How does a small protein hold on to a surface made of exposed strand backbone and greasy side chains? The backbone needs hydrogen-bond partners, the side chains need cover from water, and one fold has to supply both. That was the problem posed by our target, a transporter from Actinomycetes, or possibly one domain of it.

The target sequence: MSGLKLFHTTSSGVTEVASRLAEVEADVQGLVEAHMEAMLGVRFLASEYVIDCVDGGRIDSLGIDENNAPVVVEFKRGTDAGVINQGLYYMSWLMAHKGVFRGLVHDRFGAHTASRVLWSALRLICVAGDFTRYDLHAVREHRRSIDLVRYRFFGDDLLGLETIAAVGVRAQAARRGRQQATAARCENGQSPVLVEHGAGGRRGAARRGDTA

The starting minibinder, 68 residues long: SRVRVRTTISAEGTFQFLLPKFRGLSQADALSEIRIEVDDDDLRADASFDAAAGVLTIRVTRRARRRR

Computed backbone of the complex, before any changes:
């Protein structure tokens, strides 16, 4: 985490607040889920969603973003080489069980929102204490929408998030210029960073529990 | 104001802080308490603040340039 530092300023001076990982994964998952729309641009649908298919499994968090795209969110306290593969498996499962997801959206946000789910924009967010260079490379080689988000706690209850890789429609423009010049049309000169909305979502999500 | 956030950023990306004590401040007031430092003159930072959630978002992008 190369640039994320927090300082607490008092009348007597400035003190850096030390960063740390969560003691247990549930601490970071619980806090992020409680502020998911503000921090990730994802309206919360379900926590620890059990997949009752053959192999079993449990999706850490499910949500829907401001574009009505389904979002799988997976958490790890530290570094875990399997988190991306686990998330990809859950995305595939969700694509195969769209009715289940639409039911969740219907129950939480009503029939109108459920009818507007944008499956072509399904994406994965992995939140972890860190990611390896291999993780970053693997995400760049995959053509799926995958965000890698590094977290740190500062003090008792301050949480910092850093989006360190974003892959998808927004990220494809940058990849076109470097390794797949013909992959997607060189679109409108937008840089992948300019179109990334890891947090600070737009007004489309104003219908959620955080409506003023 | 008692609480001031100061961060130094040296890479492109999106950075966020959950700042519960800043809930309810206007964006102008919150940003007056927040100092964002970018540690590379090829980078720029844009900040926004969600008052209801108490979330500061900092987007850091690389200037189209030539200093390199």
């Amino acid at each position: 985490m190369s640039g994320l530092k927090l300082f607490h300023t008092t009348s007597s001076g400035v003190t850096e607040v030390a960063s740390r990982l969560a003691e247990v994964e549930a601490d970071v998952q619980g806090l992020v889920e409680a502020h998911m729309e503000a921090m990730l641009g994802v309206r919360f649908l379900a926590s620890e969603y059990v997949i009752d298919c053959v192999d079993g499994g449990r999706i850490d968090s499910l949500g829907i973003d401001e574009n009505n795209a389904p979002v799988v969110v997976e958490f790890k306290r530290g570094t875990d080489a399997g988190v991306i593969n686990q998330g990809l498996y859950y995305m595939s499962w969700l694509m195969a069980h769209k009715g289940v997801f639409r039911g969740l959206v219907h129950d939480r946000f009503g029939a109108h929102t459920a009818s507007r789910v944008l499956w072509s924009a399904l994406r994965l967010i992995c939140v972890a204490g860190d990611f390896t260079r291999y993780d970053l490379h693997a995400v760049r080689e995959h053509r799926r929408s995958i965000d890698l988000v590094r977290y740190r706690f500062f003090g008792d209850d301050l949480l910092g998030l850093e989006t360190i890789a974003a892959v998808g429609v927004r990220a494809q423009a940058a990849r076109r210029g470097r390794q797949q010049a013909t992959a997607a049309r060189c679109e409108n000169g937008q840089s992948p960073v300019l179109v990334e909305h890891g947090a600070g979502g737009r007004r489309g999500a104003a219908r959620r529990g955080d409506t003023a | 104001s008692r609480v001031r956030v100061r961060t130094t950023i040296s890479a492109e990306g999106t950075f966020q802080f959950l700042l519960p004590k800043f809930r309810g401040l206007s964006q102008a007031d919150a940003l007056s308490e927040i100092r964002i430092e970018v540690d590379d003159d090829d980078l720029r930072a844009d900040a926004s603040f969600d008052a209801a959630a108490g979330v500061l978002t900092i987007r850091v992008t690389r200037r189209a340039r030539r200093r390199r």

Nothing was measured in a lab: the structures were predicted, and each outcome was judged by a computed score for the interface.

At the start, the binder's first strand lay along target K5 to T9. Its second strand paired with the backbone of target L159, L161 and T163, while binder V55 rested on the target helix at A38 and M39. Each design made substitutions in the best binder so far, which I'll call the parent.

## Design 1: Q16M and F17W

Q16M with F17W came out behind in the prediction. Both positions lay in the second strand. Binder Q16 had hydrogen-bonded to the backbone of target A38 and M39, and binder F17 had nestled against target L4, L6, F154 and G160. The variant could not be placed reliably. Methionine lacks glutamine's polar amide and tryptophan needs more room than phenylalanine, so either could have been responsible.

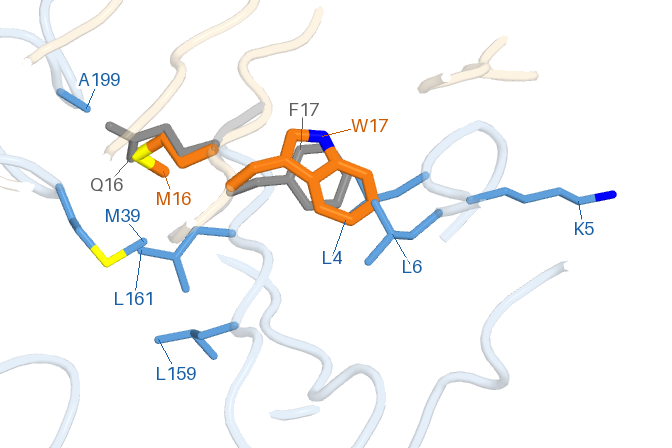
Q16M and F17W laid onto the parent's pose, with old side chains gray, new ones orange, and target residues including L4, L6 and M39 blue. Here and below, any dashes link polar atoms that lie close in one sampled model; the description keeps to bonds found in a majority of the models.

## Design 2: Q16H and F17W

Pairing Q16H with F17W was also inferior by the score. Histidine can donate a hydrogen bond, as glutamine had to the target helix, yet again no trustworthy arrangement emerged. Suspicion fell on the shared tryptophan, though neither design isolated it. The starting binder remained the parent.

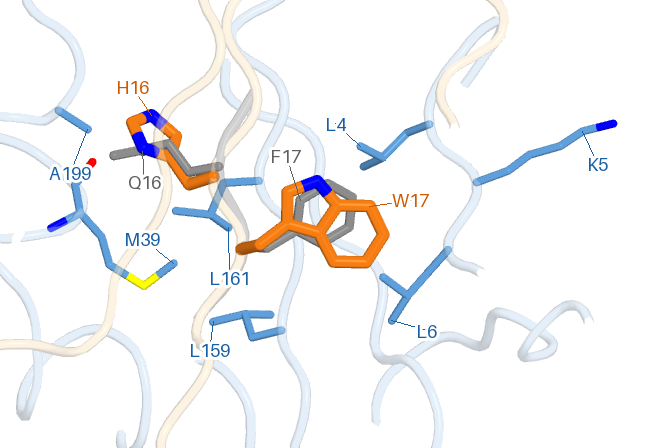
Q16H and F17W laid onto the parent's pose, near target L4, L6, M39 and L161.

## Design 3: V3L

V3L came out ahead and became the parent. In the first strand, valine had made no lasting contact with the target. Leucine, one carbon longer, reached target L6, and the binder shifted its position. The extra reach probably helped cover that nonpolar side chain.

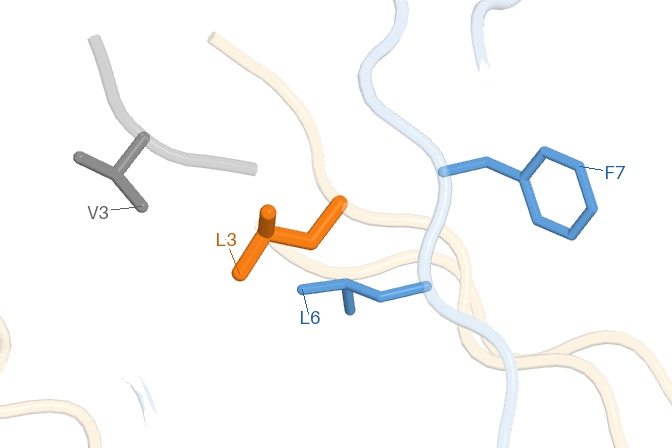
V3L beside target L6 and F7, with the old binder laid onto the new pose.

## Design 4: F17W

On its own, F17W was far inferior by the score. Phenylalanine had fitted against target L4, L6, F154 and G160, whereas tryptophan left the binder without a dependable placement. This time we can assign the loss to one substitution. The likely reason is that the larger ring did not fit between the closely paired chains.

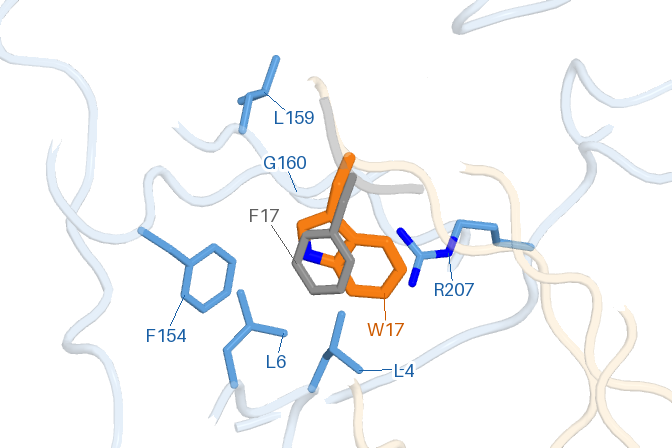
F17W among target L4, L6, F154, L159 and G160.

## Design 5: A11F and R63E

Two loop substitutions, A11F and R63E, fell behind the parent in the prediction. Alanine had no regular partner, and phenylalanine only grazed target T163 and I164. Glutamate gave up arginine's faint contact with target A183 and A184. The binder also moved, and its L18 lost contact with target L31. That lost packing may have mattered, but I can't assign it to either substitution.

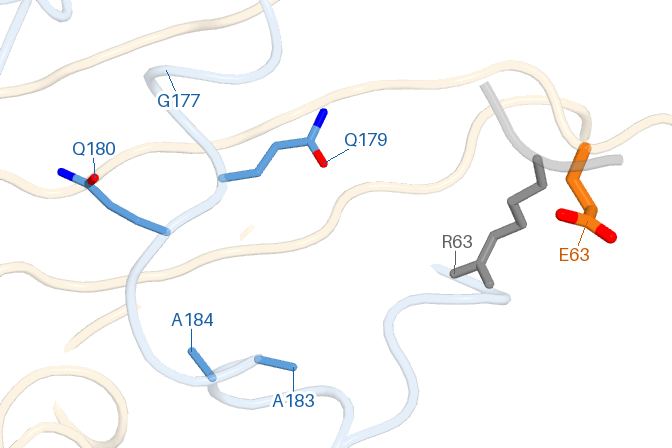
R63E near target Q179, Q180, A183 and A184.

## Design 6: R6M and T8S

The prediction put R6M with T8S about level with the parent, so neither was kept. Binder R6, whose backbone had paired with target F7 at the start, paired with target K5 in this parent and leaned on F7. Methionine did both jobs despite a shift in pose, suggesting that the charge was dispensable. In the adjoining loop, threonine had rested on target S2, while serine brushed S2 and G3.

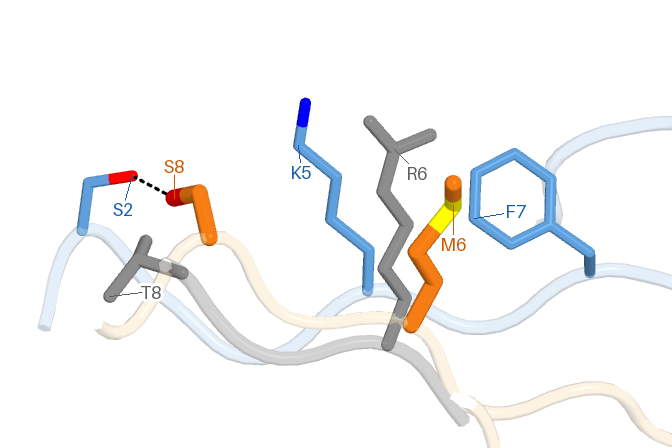
R6M and T8S by target S2, K5 and F7, with the old binder laid onto the new pose.

## Design 7: Q16R and F17I

Q16R with F17I was far superior by the score, and both were carried forward. Arginine kept the packing on target M39 and the backbone pairing with target L161, though it lacked glutamine's hydrogen bonds to the helix. Isoleucine retained only target L4 from phenylalanine's partners.

Why would giving up contacts help? As the binder resettled, its V5 gained packing on target L6 and its F15 on target G3. Perhaps a smaller, branched residue, well suited to a strand, let its neighbours sit closer. The substitutions arrived together, however, so the credit belongs to the pair.

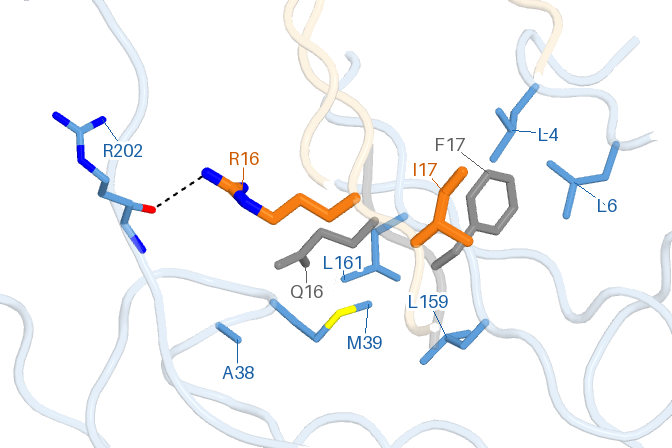
Q16R and F17I with target L4, L6, A38, M39 and L161.

## Design 8: L18V

L18V came out far behind. From the second strand, leucine had reached target L31, H35 and M39 on the helical side of the site. Valine kept the backbone pairing with target L159 and lay against L159 and M39, but lost L31 and H35. It was apparently too short, and a new hydrogen bond from binder R16 to target A38 in the shifted pose did not compensate.

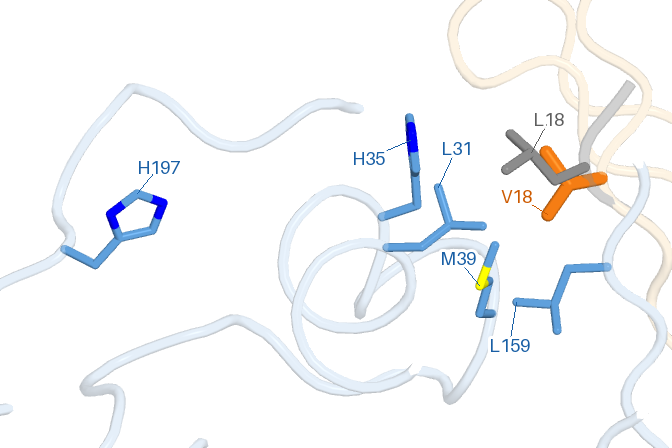
L18V facing target L31, H35, M39 and L159.

## Design 9: L3T and A47V

By the score, L3T with A47V was inferior to the parent. Binder L3 by then only skimmed target L6 and F7, and threonine settled against target T10 instead. Position 47, in the fourth strand, had no steady contact either way. The pose changed, adding a salt bridge between binder K21 and target D157. Losing a nonpolar leucine may have hurt, but the contacts don't clearly explain this result.

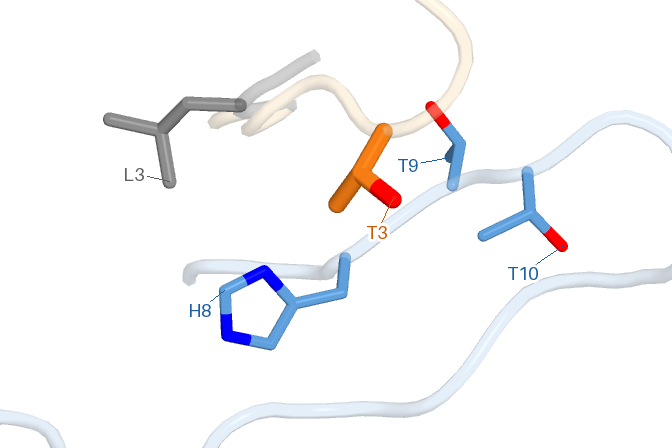
L3T near target H8, T9 and T10, with the old binder laid onto the new pose.

## Design 10: V5N and F15L

Together, V5N and F15L landed far behind in the prediction. Valine had packed against target L6, which the polar asparagine hardly reached. In the second strand, leucine kept phenylalanine's contacts with target L4 and E162 but lost G3. Both strands thus gave up packing, and either loss could have been costly. In the altered pose, binder L18 met target L159 and binder K21 formed a salt bridge with target D157, without rescuing the design.

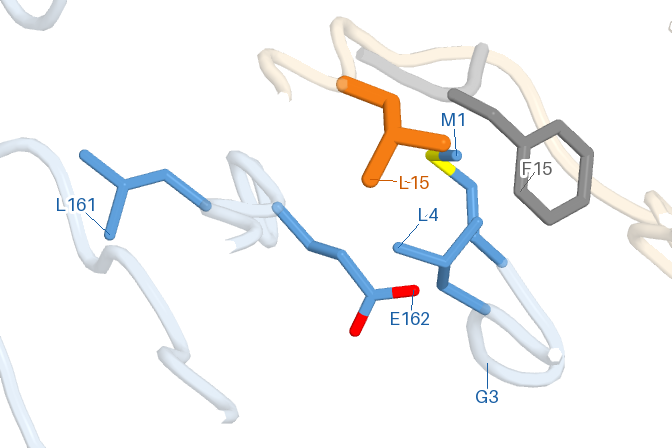
F15L alongside target G3, L4, L161 and E162.

## Design 11: R2K

R2K left the score essentially unchanged and was not adopted. This loop residue bonded to target T9 backbone to backbone, which lysine did just as arginine had. The binder shifted and its F15 lost target G3, so that contact by itself seemed to matter little.

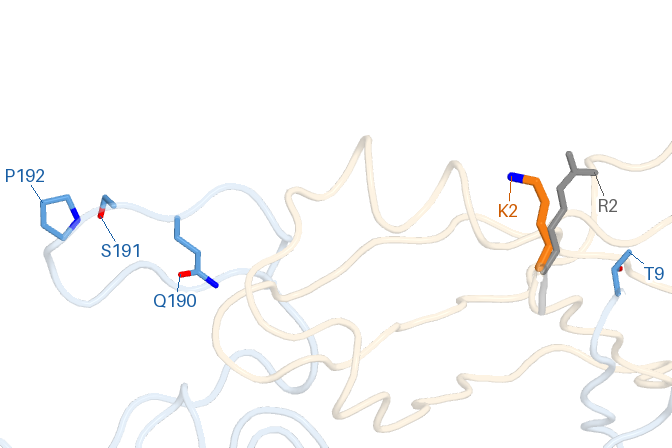
R2K with target T9, Q190, S191 and P192.

## Design 12: E33D and I36L

E33D with I36L proved inferior by the score. Position 33 sat in the binder's helix and position 36 in its third strand, and neither held a contact with the target before or after. The pose moved, perhaps through a change in the binder's own packing, but the contacts offer no explanation.

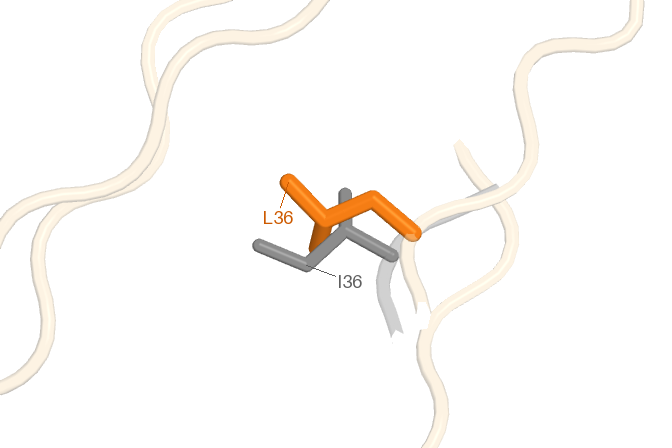
I36L, with the old binder laid onto the new pose and no target residue close enough to draw.

## Design 13: R35S

R35S finished roughly even with the parent, which stayed in place. Neither arginine nor serine at this third-strand position engaged the target consistently. Although the pose shifted, the long, charged side chain appeared to be unnecessary.

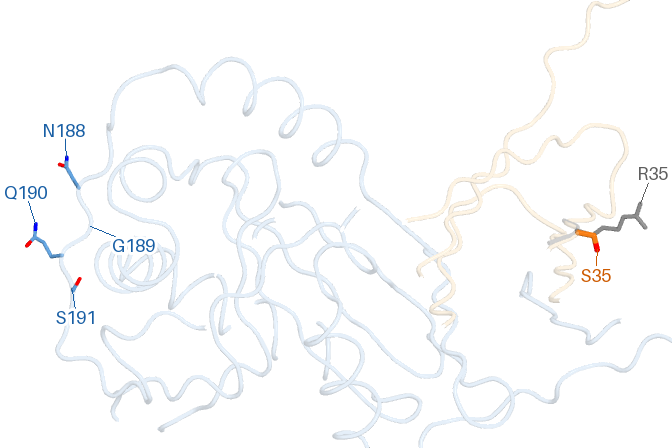
R35S with target N188, G189, Q190 and S191.

## Design 14: R4I and T7L

R4I with T7L came out ahead in the prediction and gave us a new parent. Both lay in the first strand. Isoleucine preserved arginine's backbone pairing and packing with target F7, and added target V14. Leucine lightly touched target G3 and L4, where threonine had grazed only G3. As the pose adjusted, binder R16 gained a hydrogen bond to the backbone of target A38. Better nonpolar coverage is a plausible explanation, though neither substitution was tested alone.

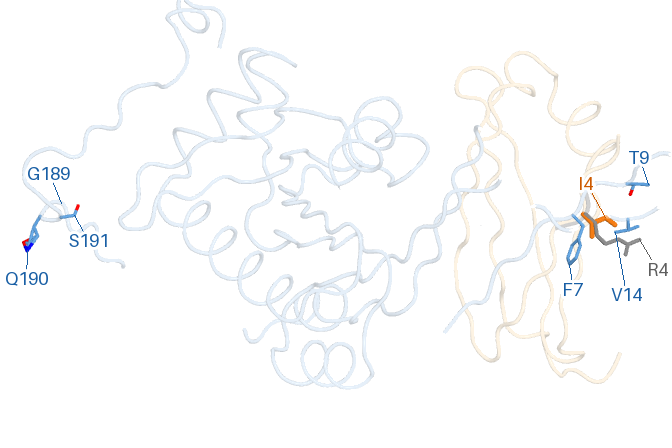
R4I beside target F7, T9 and V14.

## Design 15: R16I

With R16I, the design was far inferior by the score. Isoleucine still lay against target M39 and paired with the backbone of target L161. What disappeared, as the binder shifted, were arginine's hydrogen bonds to the backbone of target A38 and M39. Carbonyls near the end of a helix often lack partners, and a hydrocarbon cannot supply one. Design 7 had done well without those bonds, however, so isoleucine's branched shape or its lack of polarity may also have counted.

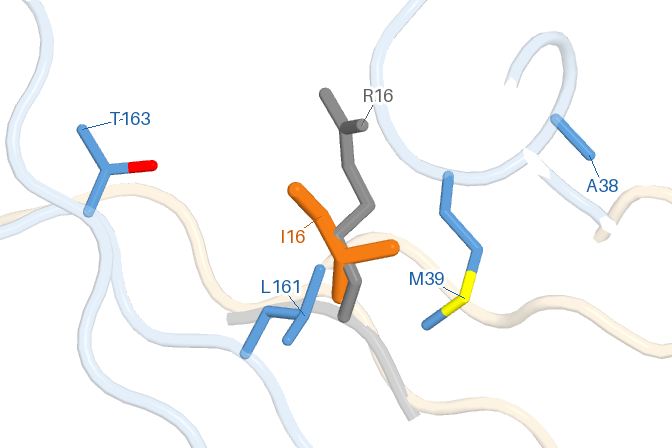
R16I by target A38, M39, L161 and T163, with the old binder laid onto the new pose.

## Design 16: R16H and D50S

R16H with D50S was about on a par with the parent and was not carried forward. Histidine kept the hydrogen bond and packing with target M39 and the pairing with target L161, but lost the bond to A38. In the fourth strand, serine dropped aspartate's glancing contact with target A38. The pose shifted, and binder F15 slipped off target G3. The result suggested that a polar hydrogen-bond donor mattered more at position 16 than a full positive charge.

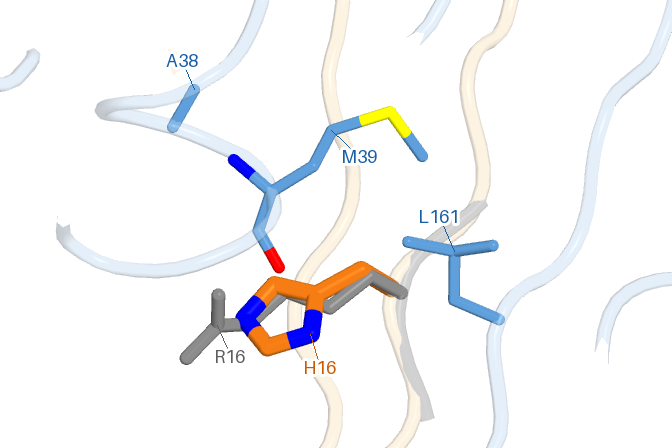
R16H by target A38, M39 and L161, with the old binder laid onto the new pose.

## What this target wants

The best binder overall was design 14, carrying V3L, R4I, T7L, Q16R and F17I. It was far superior to the start by the score, and its interface was predicted with confidence.

Its sequence: SRLIVRLTISAEGTFRILLPKFRGLSQADALSEIRIEVDDDDLRADASFDAAAGVLTIRVTRRARRRR

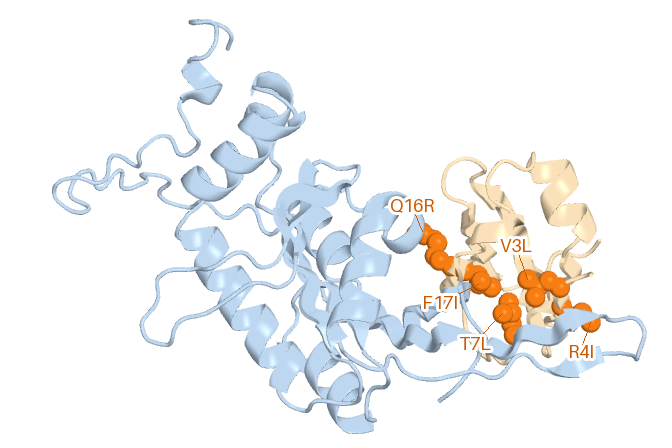
The whole final complex, with the target pale blue, the binder pale orange, and side chains that differ from the start as orange spheres.

So what should you take away? The predictions favored two binder strands, each paired with target backbone. Binder positions 2, 4, 6 and 8 bonded to target T9, F7, K5 and G3, while positions 14, 16 and 18 bonded to target T163, L161 and L159. Binder L19, P20 and V55 added packing around them.

Along the first strand, the predictions favored nonpolar side chains: leucine at 3 and, on evidence from paired substitutions, isoleucine at 4, valine at 5 and leucine at 7. Along the second, the best combination was phenylalanine at 15, a hydrogen-bond donor such as arginine at 16, a compact isoleucine at 17, and a leucine at 18 long enough to reach target L31 and H35. Binder positions 2, 6 and 35 tolerated the replacements tried.

The clearest things to avoid were tryptophan at 17, valine at 18 and isoleucine at 16, along with the combination of asparagine at 5 and leucine at 15. By these predictions, the target favored nonpolar side chains sized to each space, with a polar partner kept beside the end of its helix.